The target was a helix-turn-helix transcriptional regulator from Alphaproteobacteria, possibly just one domain of it. Its site was a largely charged and polar surface made up of several helical stretches and adjoining loop residues.

Target sequence: MLGTELPEWRSRNRFTQDTLRMALGVKSRQTIITWEKSTEPLPRLVELALMTLERFPEERKVTTLATVHRTPIPASF

The binder was an antibody Fv, which started as: VH: EVTLKESGPALVKPTQTLTLTCTFSGFSLSTNYIWAGWIRQPPGKALEWLANIYSKDKKDYNPSLKNRLTISKDTSKNQVVLTMTNMDPVDTATYYCARGGSSGLDVWGQGTMVTVSS VL: DIQMTQSPSSLSASVGDRVTITCLASEDIYGLLAWYQQKPGKAPKLLIYAADRLQSGVPSRFSGSGSGTDYTLTISSLQPEDFATYYCQQDYRPPQTFGGGTKVEIK

The two are predicted to dock like this:
Amino acid sequence: MLGTELPEWRSRNRFTQDTLRMALGVKSRQTIITWEKSTEPLPRLVELALMTLERFPEERKVTTLATVHRTPIPASF
Amino acid sequence: EVTLKESGPALVKPTQTLTLTCTFSGFSLSTNYIWAGWIRQPPGKALEWLANIYSKDKKDYNPSLKNRLTISKDTSKNQVVLTMTNMDPVDTATYYCARGGSSGLDVWGQGTMVTVSS
Amino acid sequence: DIQMTQSPSSLSASVGDRVTITCLASEDIYGLLAWYQQKPGKAPKLLIYAADRLQSGVPSRFSGSGSGTDYTLTISSLQPEDFATYYCQQDYRPPQTFGGGTKVEIK
């Protein structure tokens, strides 16, 4: 998936840039914006995360049952 | 200002095919996060979803209409077209086109009343 | 297909009242629920998307809540312009079914 294809994927799966960044554990909406401008393929890690959100709709929400620390995904690839 | 306008016949005979056109103004259908849909409402009844079309021509149809529906778009004319075959008096309704994006159906046309009668 | 059961089918209320409308899905829709307002002779208008997100230009007296199968639209202080029919729609998967509607009338 090219970065420029992410807006269509996001809309079809009913994510705003903000709800998508929250589901991915990304701190800034700017990271999503930067990805959507890229003509390069999204990193494999990001593609797998998007496939997971499609297959497992319960993952749309960040769990509140425990505090979790997640390594931030880099803003550009 | 973004507007949508439905056009098509107000009266259709049973068994005929209905063709409805939705024309977008103030906005381009080629925008990659925008999609369009058709919804109908029989007089005094609830809204019924019919079909969606996405920017990459992915289409979803209401399965209760048993392949009677075809949705297409012409981005050069900024239009979305719905075709519905084998019309019946129970299909009498107001037909709406609507636009979606990052949220639900955020812009609707005014609707067009279609009567199916002998 | 996901069935959407909306209740009540109608209600009468006075200006200033708190109004609550519920929508029950036959299966989990993961918060992908929209609320629409429709006045007679007019097209529906989007109020709430993703269960609890307010559409731009919609007054803050409208709020949405819920998760799983149970969703609620609340009008905190009913205004004269709020007398209308309200519809929920599940937006999780096709067919994106609507609820049967709730007519809010003047008491």

All structures and shifts in binding described here came from computation, and none was measured. Residues are numbered sequentially along each chain, not by an antibody scheme.

The first step, VH G101→K, was strongly disfavored by the calculation relative to the starting design. This CDR-H3 glycine had hydrogen-bonded to target S11 through its backbone, and the lysine variant could not be placed reliably. A long side chain may have been hard to accommodate in the loop as it then stood.

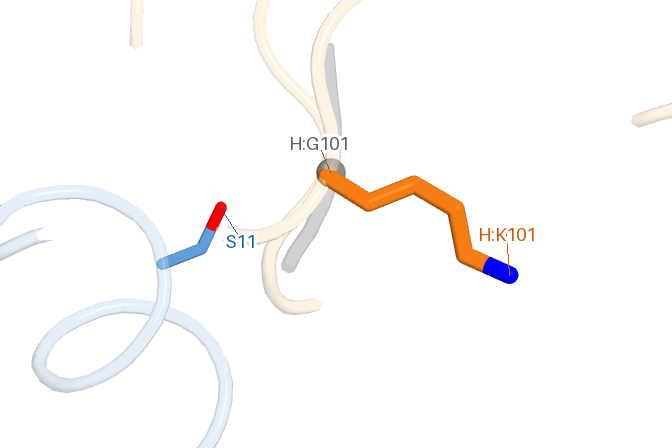
VH G101→K overlaid on the earlier pose near target S11, with the old residue in gray, the new one in orange and target residues in blue. The close-ups each come from a single predicted structure, whose polar contacts are dashed; the text counts only contacts that most of the models share.

VL D91→E was also heavily disfavored. The CDR-L3 aspartate had rested against target R14 and formed a salt bridge with it, whereas glutamate gave no dependable model. Since the charge was unchanged, the pairing probably depended on the reach of the shorter side chain.

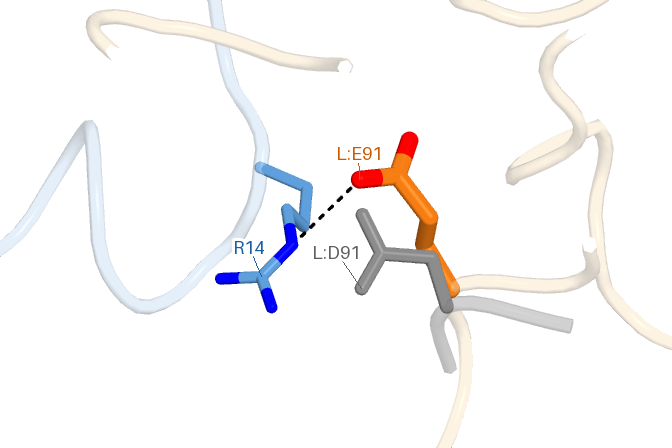
VL D91→E beside target R14.

The calculation strongly disfavored VH S55→T/S102→N. In CDR-H2, S55 had only grazed target E8, while S102 in CDR-H3 had hydrogen-bonded to target R10 and sat against target T16. Both replacements added bulk, but with no trustworthy pose, neither could be singled out.

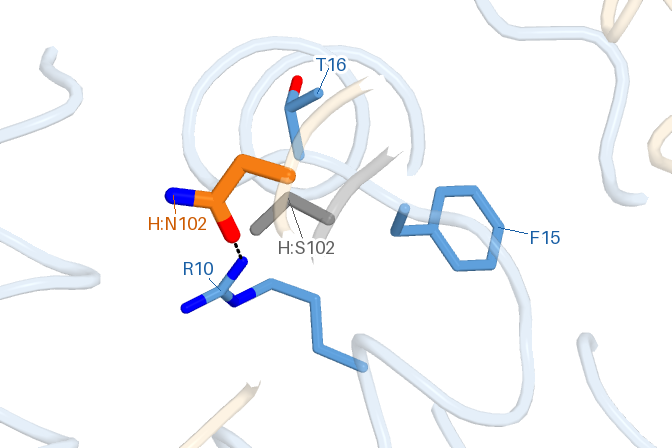
VH S102→N among target R10, F15 and T16.

On its own, VH S102→V was disfavored. Valine lacks the hydroxyl that serine could offer target R10, and it branches close to the backbone. Either difference could have mattered, and the modelled complex was too uncertain to separate them.

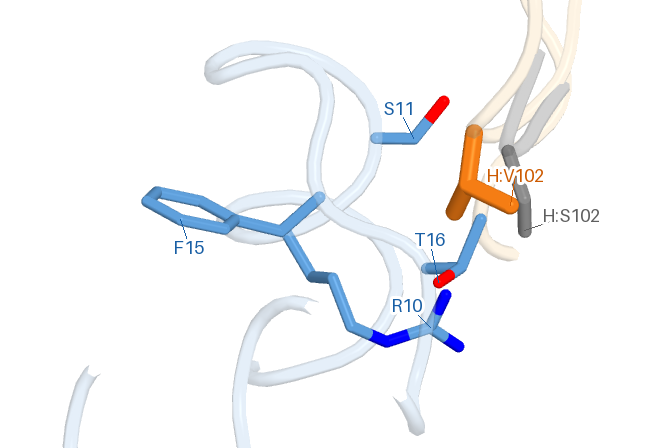
VH S102→V on the earlier pose, with target R10, S11, F15 and T16.

Next came VH W35→S/K58→E, disfavored by a wide margin. The CDR-H1 tryptophan had hydrogen-bonded to target S11 and lain against target R14, and the CDR-H2 lysine had lain along target R12. No clear binding mode emerged. An acid near an arginine might look attractive, but this step also removed a large aromatic surface, so the charge reversal could not be judged separately.

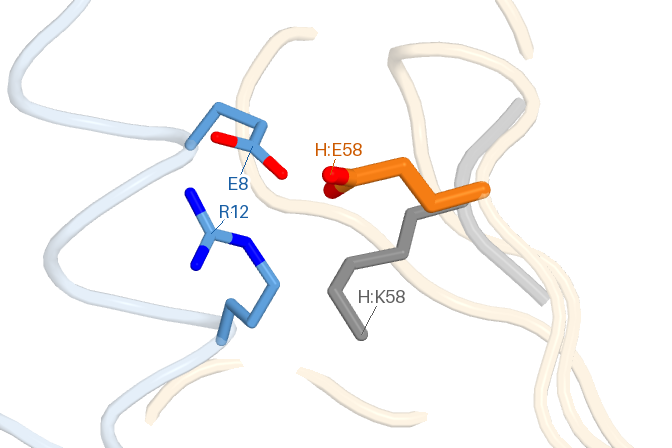
VH K58→E on the earlier pose, near target E8 and R12.

VH S102→A/S103→E was favored by the calculation and replaced the start as the running best. Alanine gave up the hydrogen bond to target R10 but nestled against the target loop at R14, F15 and T16. Glutamate reached target T16, where VH S103 had made no lasting contact. Hydrogen bonds from VH W35 and G101 to target S11 dropped out, so a closer fit to the loop plausibly outweighed some lost polar contacts. The credit belonged to the pair.

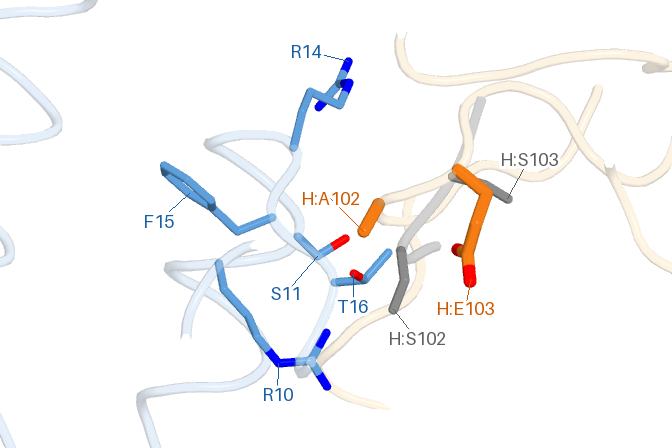
VH S102→A/S103→E with target R10, S11, R14, F15 and T16.

Against that design, VH Y54→Q was sharply disfavored. The CDR-H2 tyrosine had pressed against target R12 and R14 while hydrogen-bonding to the latter, and the glutamine variant found no convincing pose. Glutamine can form hydrogen bonds too, but it lacks the broad, flat face that suits arginine.

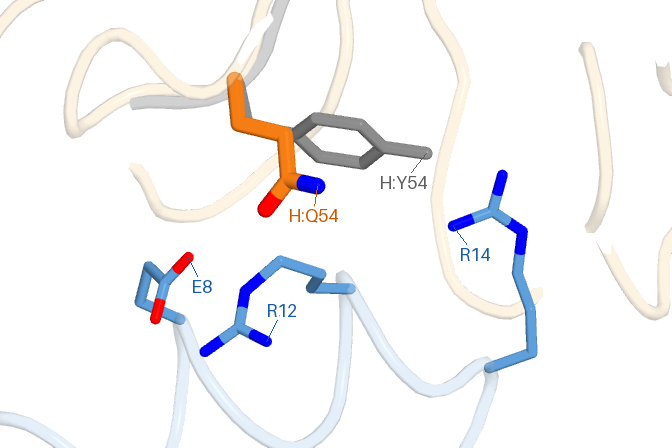
VH Y54→Q on the earlier pose, with target E8, R12 and R14.

The calculation favored VL Y92→T, and the edit was carried forward. The CDR-L3 tyrosine had leaned on target P57, yet threonine made no consistent contact, and VH A102 lost its packing against target R14. The contacts did not explain this gain.

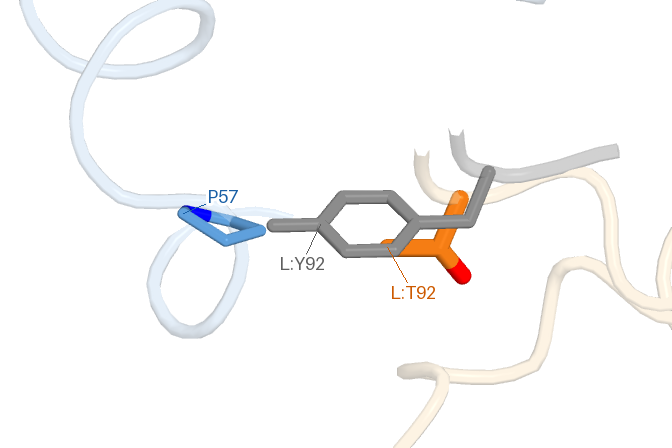
VL Y92→T near target P57.

VH N32→M with VL Y30→A, both in CDR1 loops, came out disfavored. Methionine touched target E8 but could not supply asparagine's hydrogen bond to the backbone of target T4. Alanine kept the tyrosine's contact with target E58 but lost target P57, and VL R53 slipped off target T19. Either the missing amide or the missing ring could have been responsible.

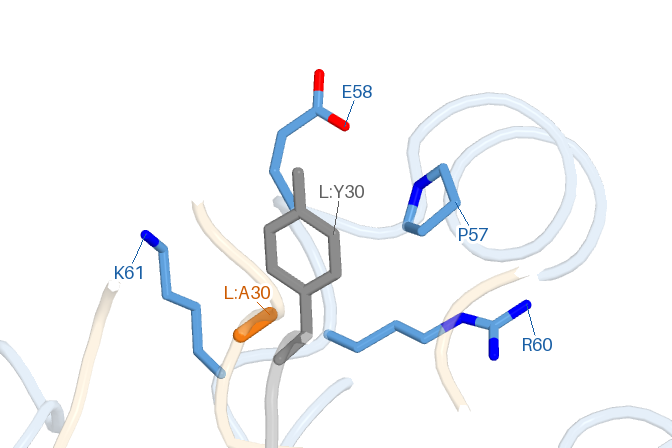
VL Y30→A with target P57, E58, R60 and K61.

The single edit VL Y30→N was likewise disfavored. Asparagine still met target P57 and E58 and even added target R60, so the list of partners did not account for the result. A likely reading is that an aromatic ring covered the proline better than a small amide did.

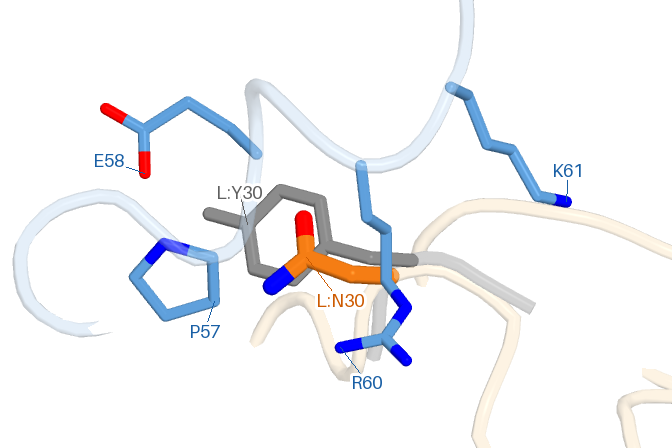
VL Y30→N with target P57, E58, R60 and K61.

The following step, VH K56→D/G101→S, was disfavored by the calculation. The CDR-H2 lysine had formed a salt bridge with target E5 and rested on target E8. Aspartate paired with target R12 instead, while serine lost glycine's faint contact with target S11 and R14. Nearby contacts were reshuffled: among other changes, VH S55 gained a hydrogen bond to target E8, and VH N32 replaced VH Y33 against target P7. The new salt bridge was not enough to carry the pair.

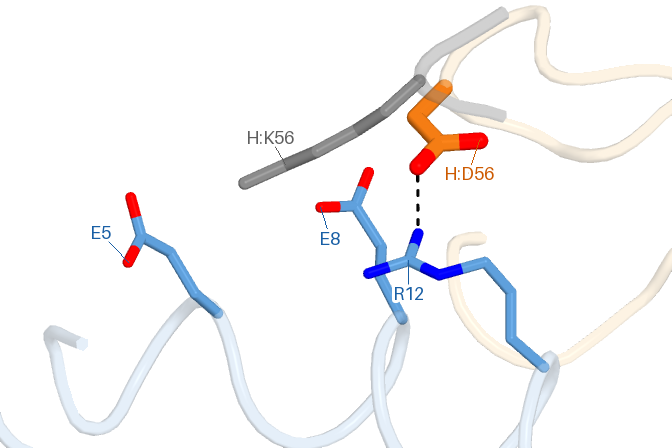
VH K56→D among target E5, E8 and R12.

VH G101→K, tried again on the running best, was favored and kept. Like the glycine before it, lysine only brushed target S11 and R14, but VH N32 now settled against target P7 and VH A102 regained target R14, suggesting an indirect benefit. Since the first attempt, the design had acquired VH A102, VH E103 and VL T92, and the glycine had lost its backbone hydrogen bond. That altered setting may explain why the same edit gave the opposite result.

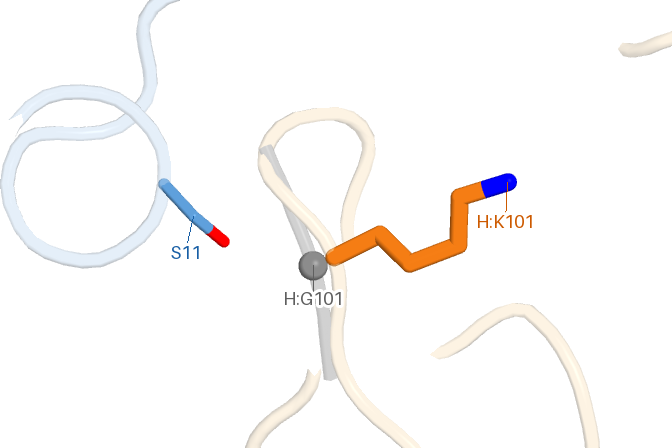
VH G101→K beside target S11.

The calculation heavily disfavored VH Y54→H. Histidine scarcely reached target R12 and R14, where tyrosine had provided packing and a hydrogen bond. The salt bridge from VH K56 to target E5 also disappeared, as did a backbone hydrogen bond that VH A102 had by then formed with target S11. Together with the glutamine result, this suggested that the position needed tyrosine's full length, ring and hydroxyl included.

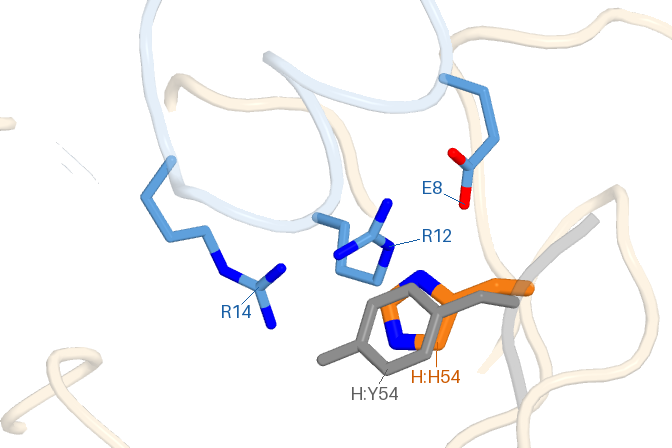
VH Y54→H with target E8, R12 and R14.

VH S55→H was neither favored nor disfavored, so serine stayed. Histidine turned a glancing touch on target E8 into fuller packing, but the added contact brought no clear change in predicted binding.

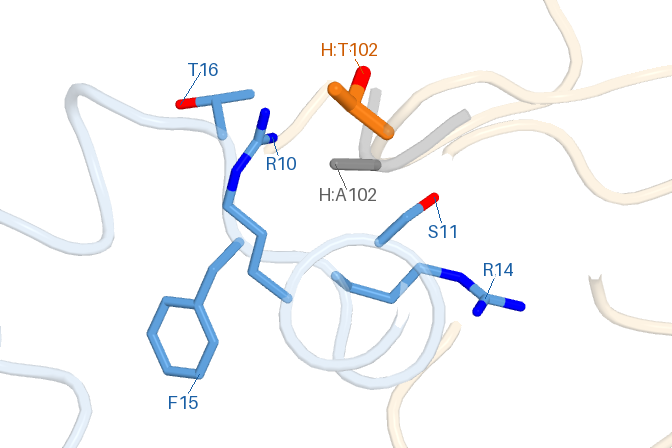
VH S55→H next to target E8.

The pair VH K56→R/A102→T was strongly disfavored and yielded no reliable complex. Arginine preserved the positive charge that had paired with target E5, though in a different shape. Threonine added a branch where alanine had fitted against target R14, F15 and T16. Crowding there was plausible, but the arginine could not be ruled out.

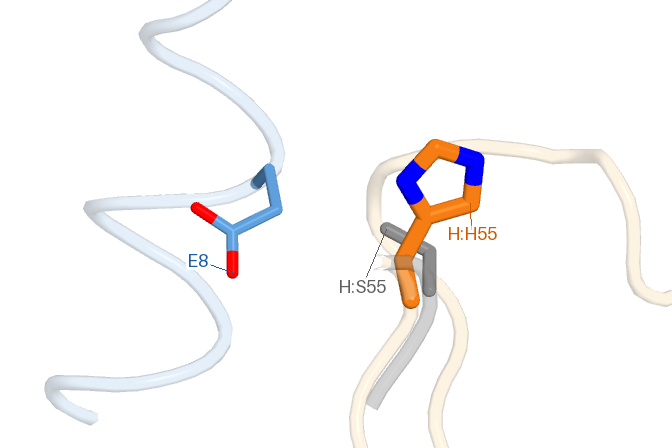
VH A102→T on the earlier pose, with target R10, S11, R14, F15 and T16.

VH A102→Y was disfavored by a large margin. Tyrosine kept the backbone hydrogen bond to target S11 but lay against target P7 instead of the loop, and the binder shifted. VH N32 lost target T4 and P7, VH Y33 traded target P7 for E5, and VH W35 gained packing on target E8 and S11. The ring seemed too big for the space alanine had occupied.

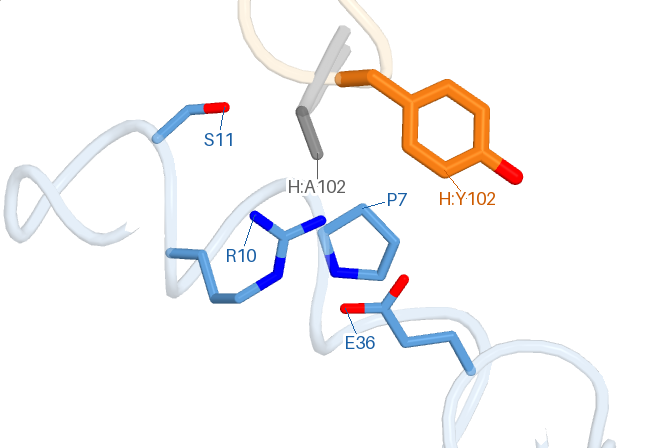
VH A102→Y with the old binder overlaid on the new pose, near target P7, R10, S11 and E36.

Combining VH W35→D with VL L32→Y gave a variant that the calculation strongly disfavored. Tryptophan had again been hydrogen-bonding to target S11 and covering target R14, and the CDR-L1 leucine had rested on target R60. Without a credible pose, the cost of losing one ring could not be separated from that of adding another.

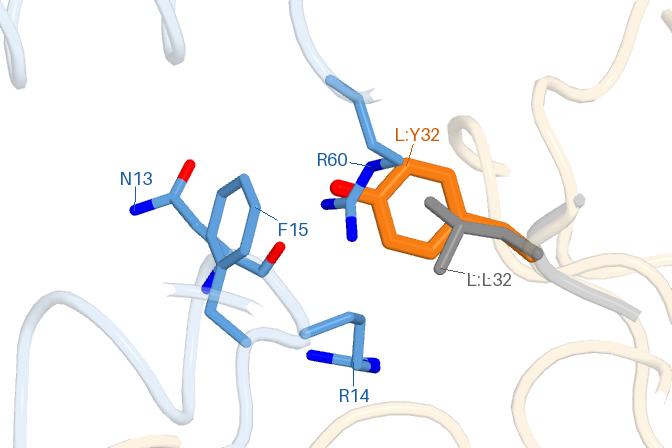
VL L32→Y on the earlier pose, with target N13, R14, F15 and R60.

The best design overall carried VH G101→K/S102→A/S103→E and VL Y92→T. The calculation favored it strongly over the start, and its interface was modelled with confidence.

Final design: VH: EVTLKESGPALVKPTQTLTLTCTFSGFSLSTNYIWAGWIRQPPGKALEWLANIYSKDKKDYNPSLKNRLTISKDTSKNQVVLTMTNMDPVDTATYYCARGKAEGLDVWGQGTMVTVSS VL: DIQMTQSPSSLSASVGDRVTITCLASEDIYGLLAWYQQKPGKAPKLLIYAADRLQSGVPSRFSGSGSGTDYTLTISSLQPEDFATYYCQQDTRPPQTFGGGTKVEIK

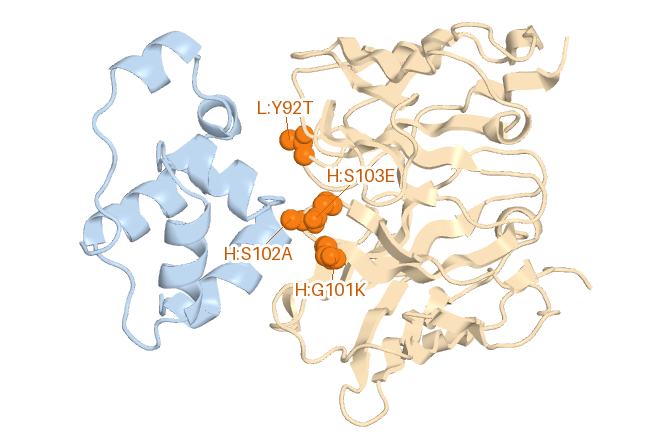
The whole final complex, with the target in pale blue, the binder in pale orange and side chains that differ from the start as orange spheres.

The predictions favored a binder that closely surrounded target S11, R12 and the R14–T16 loop. That meant tyrosine at VH 54, the short acid aspartate at VL 91, and a small residue at VH 102, best as alanine beside glutamate at VH 103. Lysine at VH 101 helped only in the later background. Near target P57, they preferred tyrosine at VL 30 but the smaller threonine at VL 92.

The modelled interface also retained VH W35 on target S11 and R14, VH N32 on the backbone of target T4, VH K56 paired with target E5, VH K58 on target R12 and VL L32 on target R60, although these were only ever edited in pairs. VH Y33 on target P7 and the salt bridge from VL R53 to target D18 went untested. The predictions argued against bulk at VH 102, shorter substitutes for VH Y54 or VL Y30, and a longer acid at VL 91.